# Antibody Fv mutants against the phenylalanine--tRNA ligase beta subunit

The target was the phenylalanine--tRNA ligase beta subunit from Burkholderiales, possibly a single domain of it.

Target (residues unprefixed): MDFFDVKGDVQALCAGAGELDWSPSSHPALHPGRSAEAHLNGHVLGVVGELHPLWVQRYNLQQAPVVFELDAAMLQVQAMPAFQPINRMPMVQRDLAFQVSVAIRYADMEAAMRSALKNEPLCGIIRSAQIFDIFQPQGEAELKSIAFRLRLQDVQTLTDARVDAACNALIDVVTRATGAQLRH

Starting Fv (heavy chain H:, light chain L:, each numbered sequentially): VH: EVQLVESGGGLVQPGGSLRLSCAASGFTISEYEIHWVRQAPGKGLEWVAYIITDGGTTSYADSVKGRFTISADTSKNTAYLQMNSLRAEDTAVYYCARTEPPEEFSLSAILYITIAYWGQGTLVTVSS VL: DIQMTQSPSSLSASVGDRVTITCRASQSVLRGLAWYQQKPGKAPKLLIYSASSLQSGVPSRFSGSRSGTDFTLTISSLQPEDFATYYCQQNFSGPQTFGQGTKVEIK

Predicted structure:
């Protein structure tokens, strides 16, 4: 997946949420010719770009990854259909990190998570699961780490026990589907 | 020990030119982002420019674009700021600065590499 | 350019006080916000990067937080060495920009 593929995916993600525009990025972490800043309705949404060669060299990466970050709050507010009831109970956040073979695609991880959220009753309180970090330790060419941020909410205050049960059910589905192992 | 030592500041007339130097020690400048940040007397901080010497990547604030040029000489481990067409508004203490990248590659960190080391600053005064 | 608006511009506080300084970005900068401390005649010192991460060697009484485009620096118990001017900086979008500064003075 290259810079233009990710740019296209961002375009598709923002369909119906407003006017998406791109401008050149001067972000020092990104390749000056293969990077862009995304604007949604005239406001900064985020950035997409290949990692700058300086950082590719510093971290001994085989090839420049495409790096991106988007402001999920802008997408959630505009992408939520009006049919979803407003829930004012506090959200609980949990971060999970998985170690997985580099052969497993991020789409495979997302599909497993979507399956758990759809089919597992205990996961019903998980409102979202989003990748917020991808990490490849120095010297581990066959493995990568993918960190997910879970946001949980119910119509009543969540207990730690209910949160843990939902997280464990999600972990079980992801592990069985992908072979991913939870990192401590 | 990481050190950045600025030099080359002084008094110059409007329309004049001046070249600032930033001598680095304790690290190799080609491995890091090098920034210039200025502070007018009694005022706040203003970012000026950065350079990544490997690949020649540079960026400038709009207020200095076309007048200032950031460069580096890796054989001397020194960055430079060439300031042309100087104006009274350019009067400031000029700091050279280096960022601190994360030890390991991480998407959560790589987009947020931040200036962590500063020189002592050198004063540039633009006045008739 | 993204404008960074700090408040208050100055404050007076006593040793032991909890101090809160805010910084608002004119547009989203995600987590690309840093906090610096500057004493007269000295270069700035990095306190907080990536909105909430504490720089090595900085006391744990300093903390940073983010809510959307609003960022907060908190000093949980003000010490004599904390009387200084504080700046926020966005380093995510376009030309990097600093807030105008907040001077923390002894009461």
């Amino acid at each position: 997946m290259d810079f233009f593929d990710v740019k296209g995916d961002v375009q598709a993600l923002c369909a119906g949420a407003g006017e998406l525009d791109w401008s050149p990025s001067s972000h020092p972490a990104l390749h000056p010719g293969r990077s862009a800043e995304a604007h949604l309705n005239g406001h900064v949404l985020g950035v997409v770009g290949e990692l700058h060669p300086l950082w590719v060299q510093r971290y001994n990466l085989q090839q420049a990854p495409v790096v991106f970050e988007l402001d999920a709050a802008m997408l959630q507010v505009q992408a939520m259909p009006a049919f979803q009831p407003i829930n004012r109970m506090p959200m609980v956040q949990r971060d999970l990190a998985f170690q997985v073979s580099v052969a497993i695609r991020y789409a495979d991880m997302e599909a497993a998570m979507r399956s758990a959220l759809k089919n597992e009753p205990l996961c019903g309180i998980i409102r979202s699961a989003q990748i917020f970090d991808i990490f490849q330790p120095q010297g581990e060419a066959e493995l990568k780490s993918i960190a997910f941020r879970l946001r949980l909410q119910d119509v009543q205050t969540l207990t730690d026990a209910r949160v843990d049960a939902a997280c464990n059910a999600l972990i079980d589905v992801v592990t069985r589907a992908t072979g991913a192992q939870l990192r401590h | 020990e990481v050190q950045l030592v600025e030099s080359g500041g002084g008094l110059v007339q409007p329309g004049g030119s001046l070249r600032l130097s930033c001598a680095a020690s304790g690290f190799t400048i080609s491995e890091y982002e090098i920034h210039w940040v200025r502070q007018a007397p009694g005022k706040g901080l203003e970012w000026v420019a950065y350079i990544i010497t490997d690949g020649g990547t540079t960026s400038y604030a709009d207020s200095v674009k076309g007048r200032f040029t950031i460069s580096a000489d890796t054989s001397k481990n020194t960055a430079y700021l060439q300031m042309n067409s100087l104006r009274a508004e350019d009067t400031a203490v000029y700091y050279c600065a280096r960022t601190e990248p994360p030890e390991e590659f991480s998407l959560s960190a790589i987009l947020y590499i931040t200036i962590a080391y500063w020189g002592q600053g050198t004063l540039v005064t633009v006045s008739s | 350019d993204i404008q960074m608006t700090q408040s208050p511009s100055s404050l007076s506080a006593s040793v032991g006080d909890r101090v809160t300084i805010t910084c608002r970005a004119s547009q989203s900068v995600l987590r690309g916000l840093a906090w610096y401390q500057q004493k007269p005649g000295k270069a700035p010192k990095l306190l907080i990067y990536s909105a909430s991460s504490l720089q090595s060697g900085v006391p744990s009484r300093f903390s940073g937080s983010r809510s959307g485009t609003d960022f907060t620096l908190t000093i949980s118990s003000l010490q004599p060495e904390d009387f200084a001017t504080y700046y926020c900086q966005q380093n995510f979008s376009g030309p990097q920009t600093f807030g105008q500064g907040t001077k923390v003075e002894i009461k």

All structures and outcomes described here were computed, and no affinity was measured.

## 1. H:P102W

With H:P102W in CDR-H3, computed binding went down sharply from the parent, the starting Fv. Tryptophan kept the proline's backbone hydrogen bond to Tyr59 but added no contact. Elsewhere, the bond from H:Tyr50 to the Ser26 backbone gave way to one between L:Gly94 and Ser26. The contacts hardly explained so large a drop; proline's rigidity may have shaped the loop.

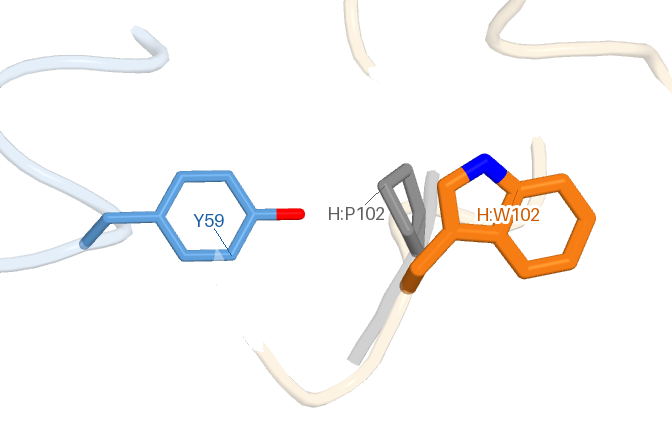
H:P102W beside Tyr59, with the old side chain gray, the new one orange and target residues blue. In every panel, a dashed line is a polar contact in that particular model; only those that persist from model to model count as bonds in the text.

## 2. L:S93K/L:G94K

The CDR-L3 mutant L:S93K/L:G94K was less likely to bind than the parent, by the model. L:Lys93 replaced serine's hydrogen bond to Glu37 with a salt bridge but lost Val44. L:Lys94 reached Ser26 and Pro28, where glycine had made little contact. Meanwhile H:Glu33 and H:Ile52 lost Pro28, and H:Tyr50 lost its Ser26 bond, suggesting that the light chain gained at the heavy chain's expense.

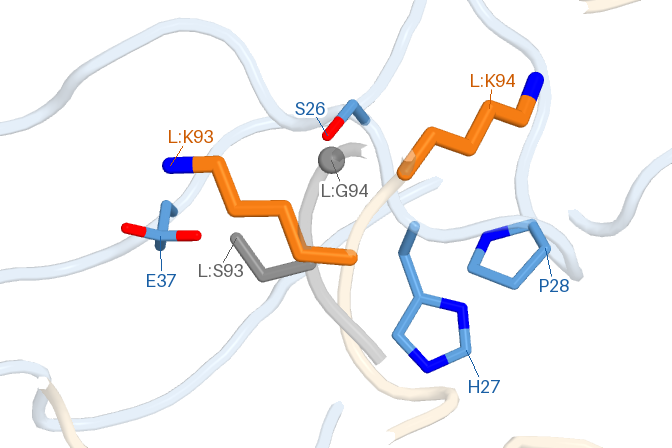
L:S93K/L:G94K with Ser26, His27, Pro28 and Glu37, the parent overlaid on the new pose.

## 3. H:I110L/L:S93G

The predicted effect of H:I110L/L:S93G was negative. In CDR-H3, leucine met the same hydrophobic residues as isoleucine (Leu51, Trp55 and Tyr59), although neighboring H:Leu111 lost Val47. L:Gly93, lacking a side chain, gave up the Glu37 hydrogen bond and the Val44 contact. Either mutation could have been responsible.

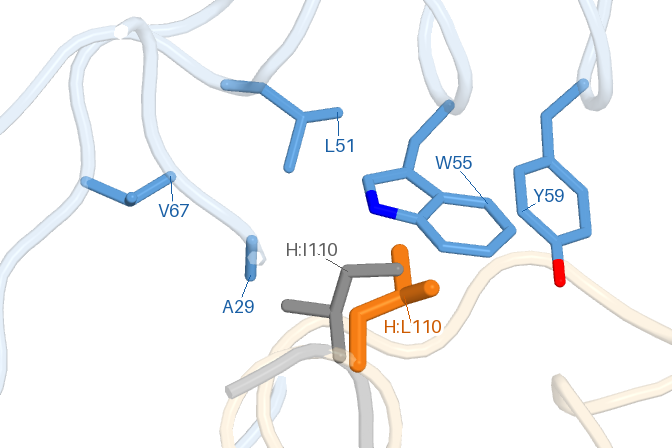
H:I110L among Ala29, Leu51, Trp55, Tyr59 and Val67.

## 4. L:L30N/L:S93D

L:L30N/L:S93D lowered computed binding. In CDR-L1, L:Leu30 had lain across Glu69, Leu70 and Asp71, whereas asparagine reached only Glu69, adding a hydrogen bond. L:Asp93 bonded to Ser25 and the Ser26 backbone but placed a negative charge near Glu37, serine's former partner. Reduced packing and charge repulsion were both plausible costs.

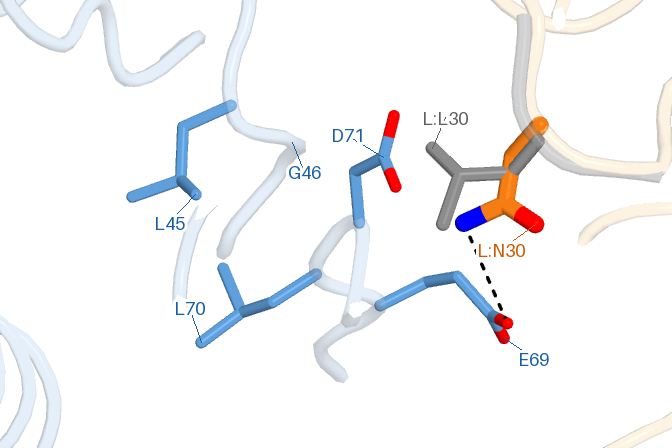
L:L30N with Leu45, Gly46, Glu69, Leu70 and Asp71.

## 5. H:E104D

H:E104D left computed binding essentially unchanged, and the parent was retained. Both acids only grazed Tyr59, so shortening this CDR-H3 side chain apparently removed nothing important.

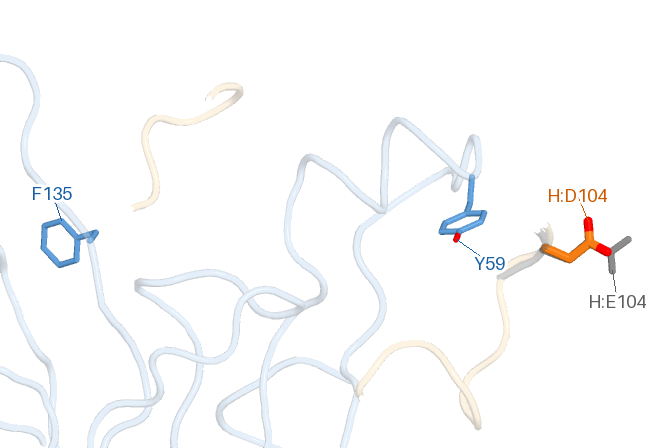
H:E104D near Tyr59 and Phe135.

## 6. H:D54S/H:L111N

For H:D54S/H:L111N, the predicted effect was negative. Position H:54, in CDR-H2, stayed at the fringe of the interface. In CDR-H3, H:Asn111 preserved leucine's backbone hydrogen bond and contact with His27 but lost Leu30, Val47 and Val67. A polar amide probably suited this hydrophobic patch poorly, though the mutation was not tested alone. H:Glu33 and H:Ile52 also lost Pro28.

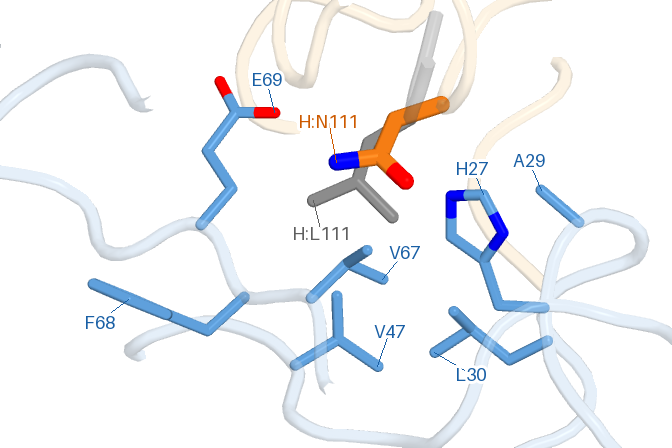
H:L111N with His27, Ala29, Leu30, Val47, Val67, Phe68 and Glu69.

## 7. H:Y32I/H:F105M

Computed binding fell with H:Y32I/H:F105M. Position H:32, in CDR-H1, remained marginal to Leu54 and Arg58. In CDR-H3, methionine retained phenylalanine's partners Leu51, Tyr59 and Leu61, but H:Ile110 lost Trp55, H:Leu111 lost Val47 and L:Ser28 lost its Asp71 bond. A flexible chain may have supported the hydrophobic cluster less well than a ring, and new H:Glu31 bonds to Gln57 and Arg58 evidently did not compensate.

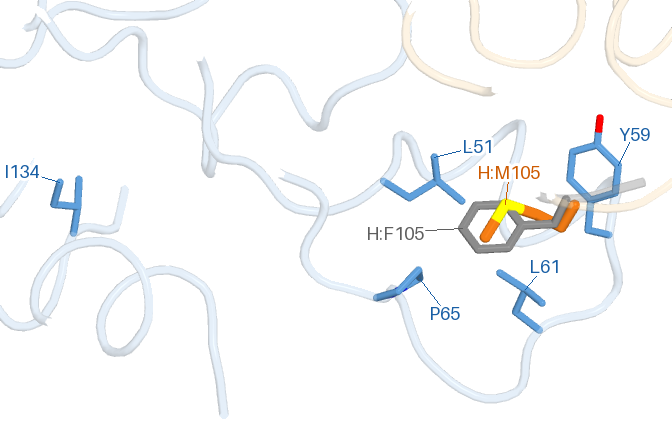
H:F105M with Leu51, Tyr59, Leu61, Pro65 and Ile134.

## 8. H:L107V/L:S93F

H:L107V/L:S93F was far less likely to bind, by the model. In the parent, H:Leu107 of CDR-H3 rested against Val67 and Ile134, and L:Ser93 bonded to Glu37. The mutant could not be placed reliably on the target, so its contacts were unknown. Valine may have been too short, or phenylalanine too bulky and nonpolar.

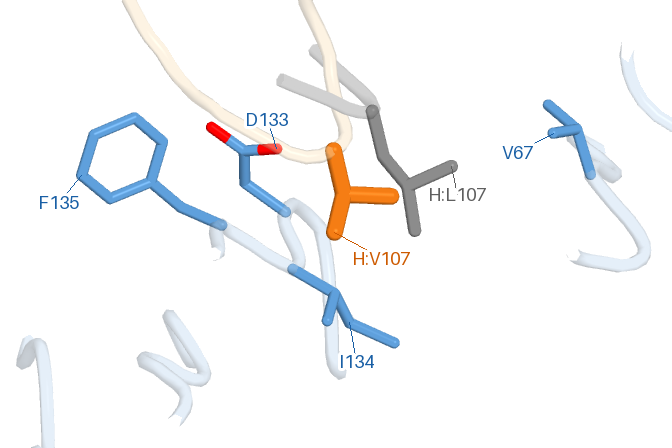
H:L107V overlaid on the parent's pose, with Val67, Asp133, Ile134 and Phe135.

## 9. H:P102L/H:E104M

The predicted effect of H:P102L/H:E104M was strongly negative. Both original residues lay by Tyr59, but the mutant had no dependable binding geometry to compare. The earlier result for H:P102W made loss of proline the likelier cause, without excluding a role for methionine.

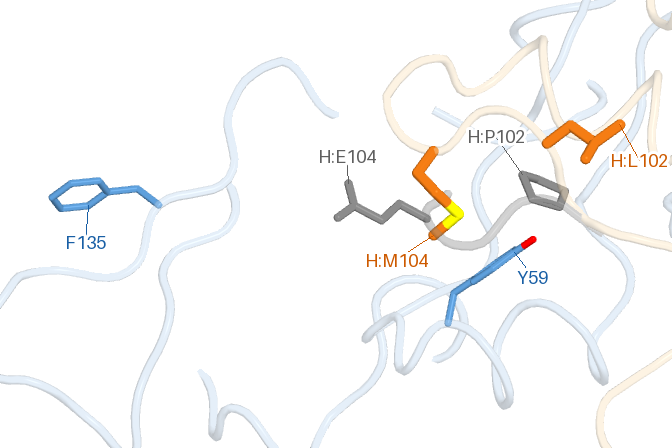
H:P102L/H:E104M with Tyr59 and Phe135.

## 10. H:L107Y

Computed binding went up with H:L107Y, which became the new parent. Leucine had touched Val67 and Ile134; tyrosine instead lay against Pro65, and L:Ser28 moved into closer contact with Asp71. Aromatic rings often pair well with proline, which may have helped, although this exchange of contacts did not fully explain the gain.

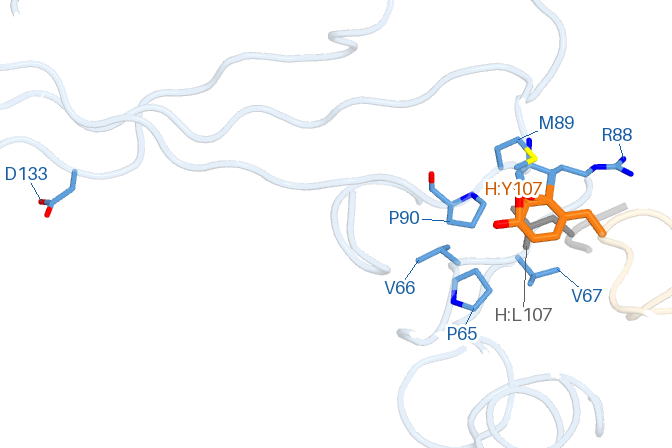
H:L107Y with Pro65, Val66, Val67, Arg88, Met89, Pro90 and Asp133.

## 11. L:G94N/L:Q96V

Relative to that parent, the CDR-L3 mutant L:G94N/L:Q96V was less likely to bind, by the model. L:Asn94 made hydrogen bonds to Ser26 that glycine had lacked, while L:Val96 lost glutamine's faint contact with Pro28. CDR-H3 gained contacts with Pro65, Asp133 and Ile134, but H:Glu33 and H:Ile52 lost Pro28, and H:Tyr50 its Ser26 bond. As with lysine, a side chain at L:94 may have displaced the heavy chain from this loop.

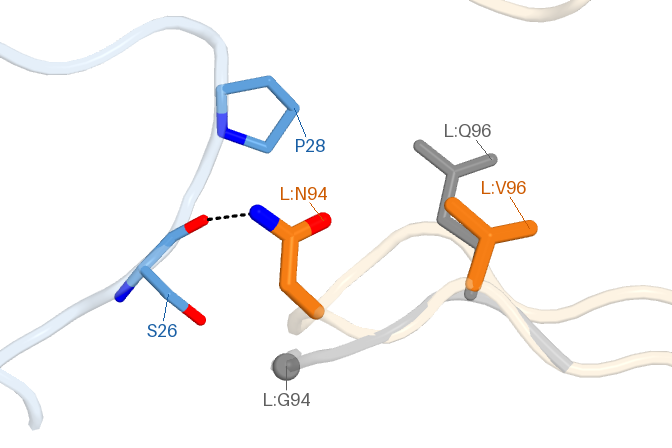
L:G94N/L:Q96V with Ser26 and Pro28, the parent overlaid on the new pose.

## 12. H:Y50W/L:S28N

H:Y50W/L:S28N had a positive predicted effect and was carried forward. In CDR-H2, tryptophan stayed against Pro28 without tyrosine's bond to the Ser26 backbone, so that bond was dispensable here. In CDR-L1, asparagine kept serine's Asp71 hydrogen bond and also reached Val44, taking over a backbone bond from L:Gln27. The larger ring, the bridging amide or both could have helped.

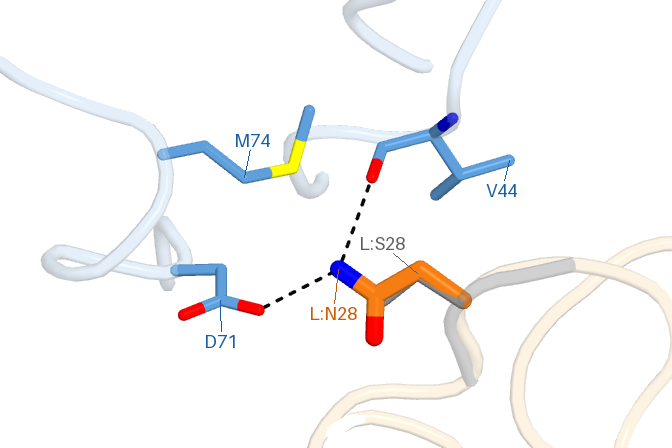
L:S28N with Val44, Asp71 and Met74, the parent overlaid on the new pose.

## 13. H:D54Y/H:T99I

Computed binding rose with H:D54Y/H:T99I, and both mutations entered the parent. H:Asp54 had only skirted the target, whereas tyrosine covered Pro53, Leu54 and Gln57 and hydrogen-bonded to Gln57. In CDR-H3, H:Ile99 met Trp55, where threonine had made no lasting contact. Added packing along this helix probably outweighed losses such as H:Glu33 with Trp55 and H:Tyr32 with Arg58, though the two contributions were not separated.

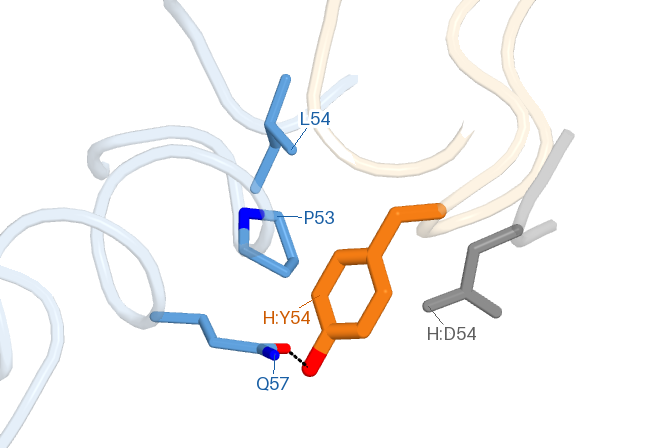
H:D54Y with Pro53, Leu54 and Gln57.

## 14. H:I113K/L:N91F

H:I113K/L:N91F sent computed binding steeply down and was discarded. In CDR-H3, lysine kept isoleucine's contact with Trp55 and added Ala29, but brought a charge into nonpolar surroundings. In CDR-L3, L:Phe91 formed a backbone hydrogen bond to His27, which asparagine had only brushed, while H:Tyr112 lost its bond to Glu69. Burial of the charge or crowding by the ring may have been responsible.

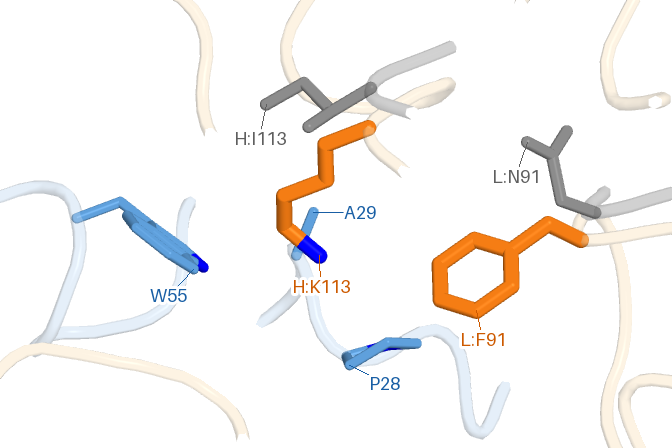
H:I113K/L:N91F with Pro28, Ala29 and Trp55.

## Final design and target preferences

The best design was the mutant from trial 13, carrying H:Y50W/H:D54Y/H:T99I/H:L107Y/L:S28N. Its interface was modelled with confidence, and it was predicted to be far more likely to bind than the starting Fv.

Final Fv: VH: EVQLVESGGGLVQPGGSLRLSCAASGFTISEYEIHWVRQAPGKGLEWVAWIITYGGTTSYADSVKGRFTISADTSKNTAYLQMNSLRAEDTAVYYCARIEPPEEFSYSAILYITIAYWGQGTLVTVSS VL: DIQMTQSPSSLSASVGDRVTITCRASQNVLRGLAWYQQKPGKAPKLLIYSASSLQSGVPSRFSGSRSGTDFTLTISSLQPEDFATYYCQQNFSGPQTFGQGTKVEIK

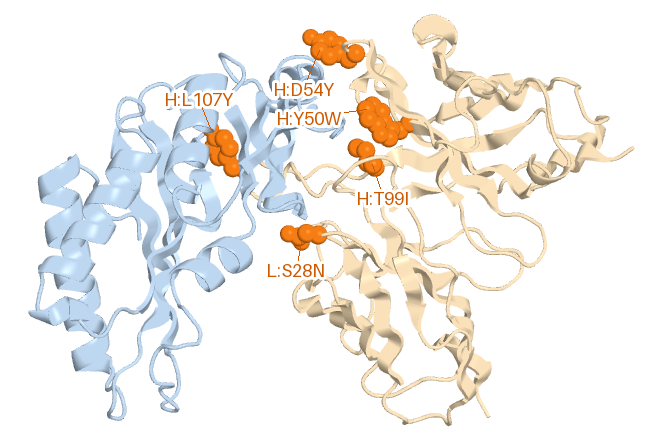
The final complex, with the target pale blue, the binder pale orange and side chains differing from the start as orange spheres.

The predictions favored a hydrophobic CDR-H3. H:Ile99, H:Pro101, H:Phe105, H:Ile110 and H:Ile113 together covered Leu51, Trp55 and Tyr59, and H:Leu111 filled the patch of Leu30, Val47 and Val67. Aromatic residues were favored nearby: H:Trp50 at Pro28, H:Tyr54 along Pro53 to Gln57, and H:Tyr107, which in the final model spanned Pro65, Val67 and Ile134.

The target's acids were matched by hydrogen-bond donors and positive charges: H:Tyr112 and L:Arg31 at Glu69, L:Asn28 and L:Arg66 at Asp71, H:Ser106 and H:Ser108 at Asp133, and L:Ser93 at Glu37. Several of these were never varied.

The predictions disfavored replacing H:Pro102. With less certainty, because the mutations came in pairs, they also disfavored replacing L:Ser93, enlarging L:Gly94 and putting polar or charged side chains at L:30, H:111 or H:113. Extra hydrogen bonds or salt bridges did not raise computed binding in mutants that lost heavy-chain packing around Pro28.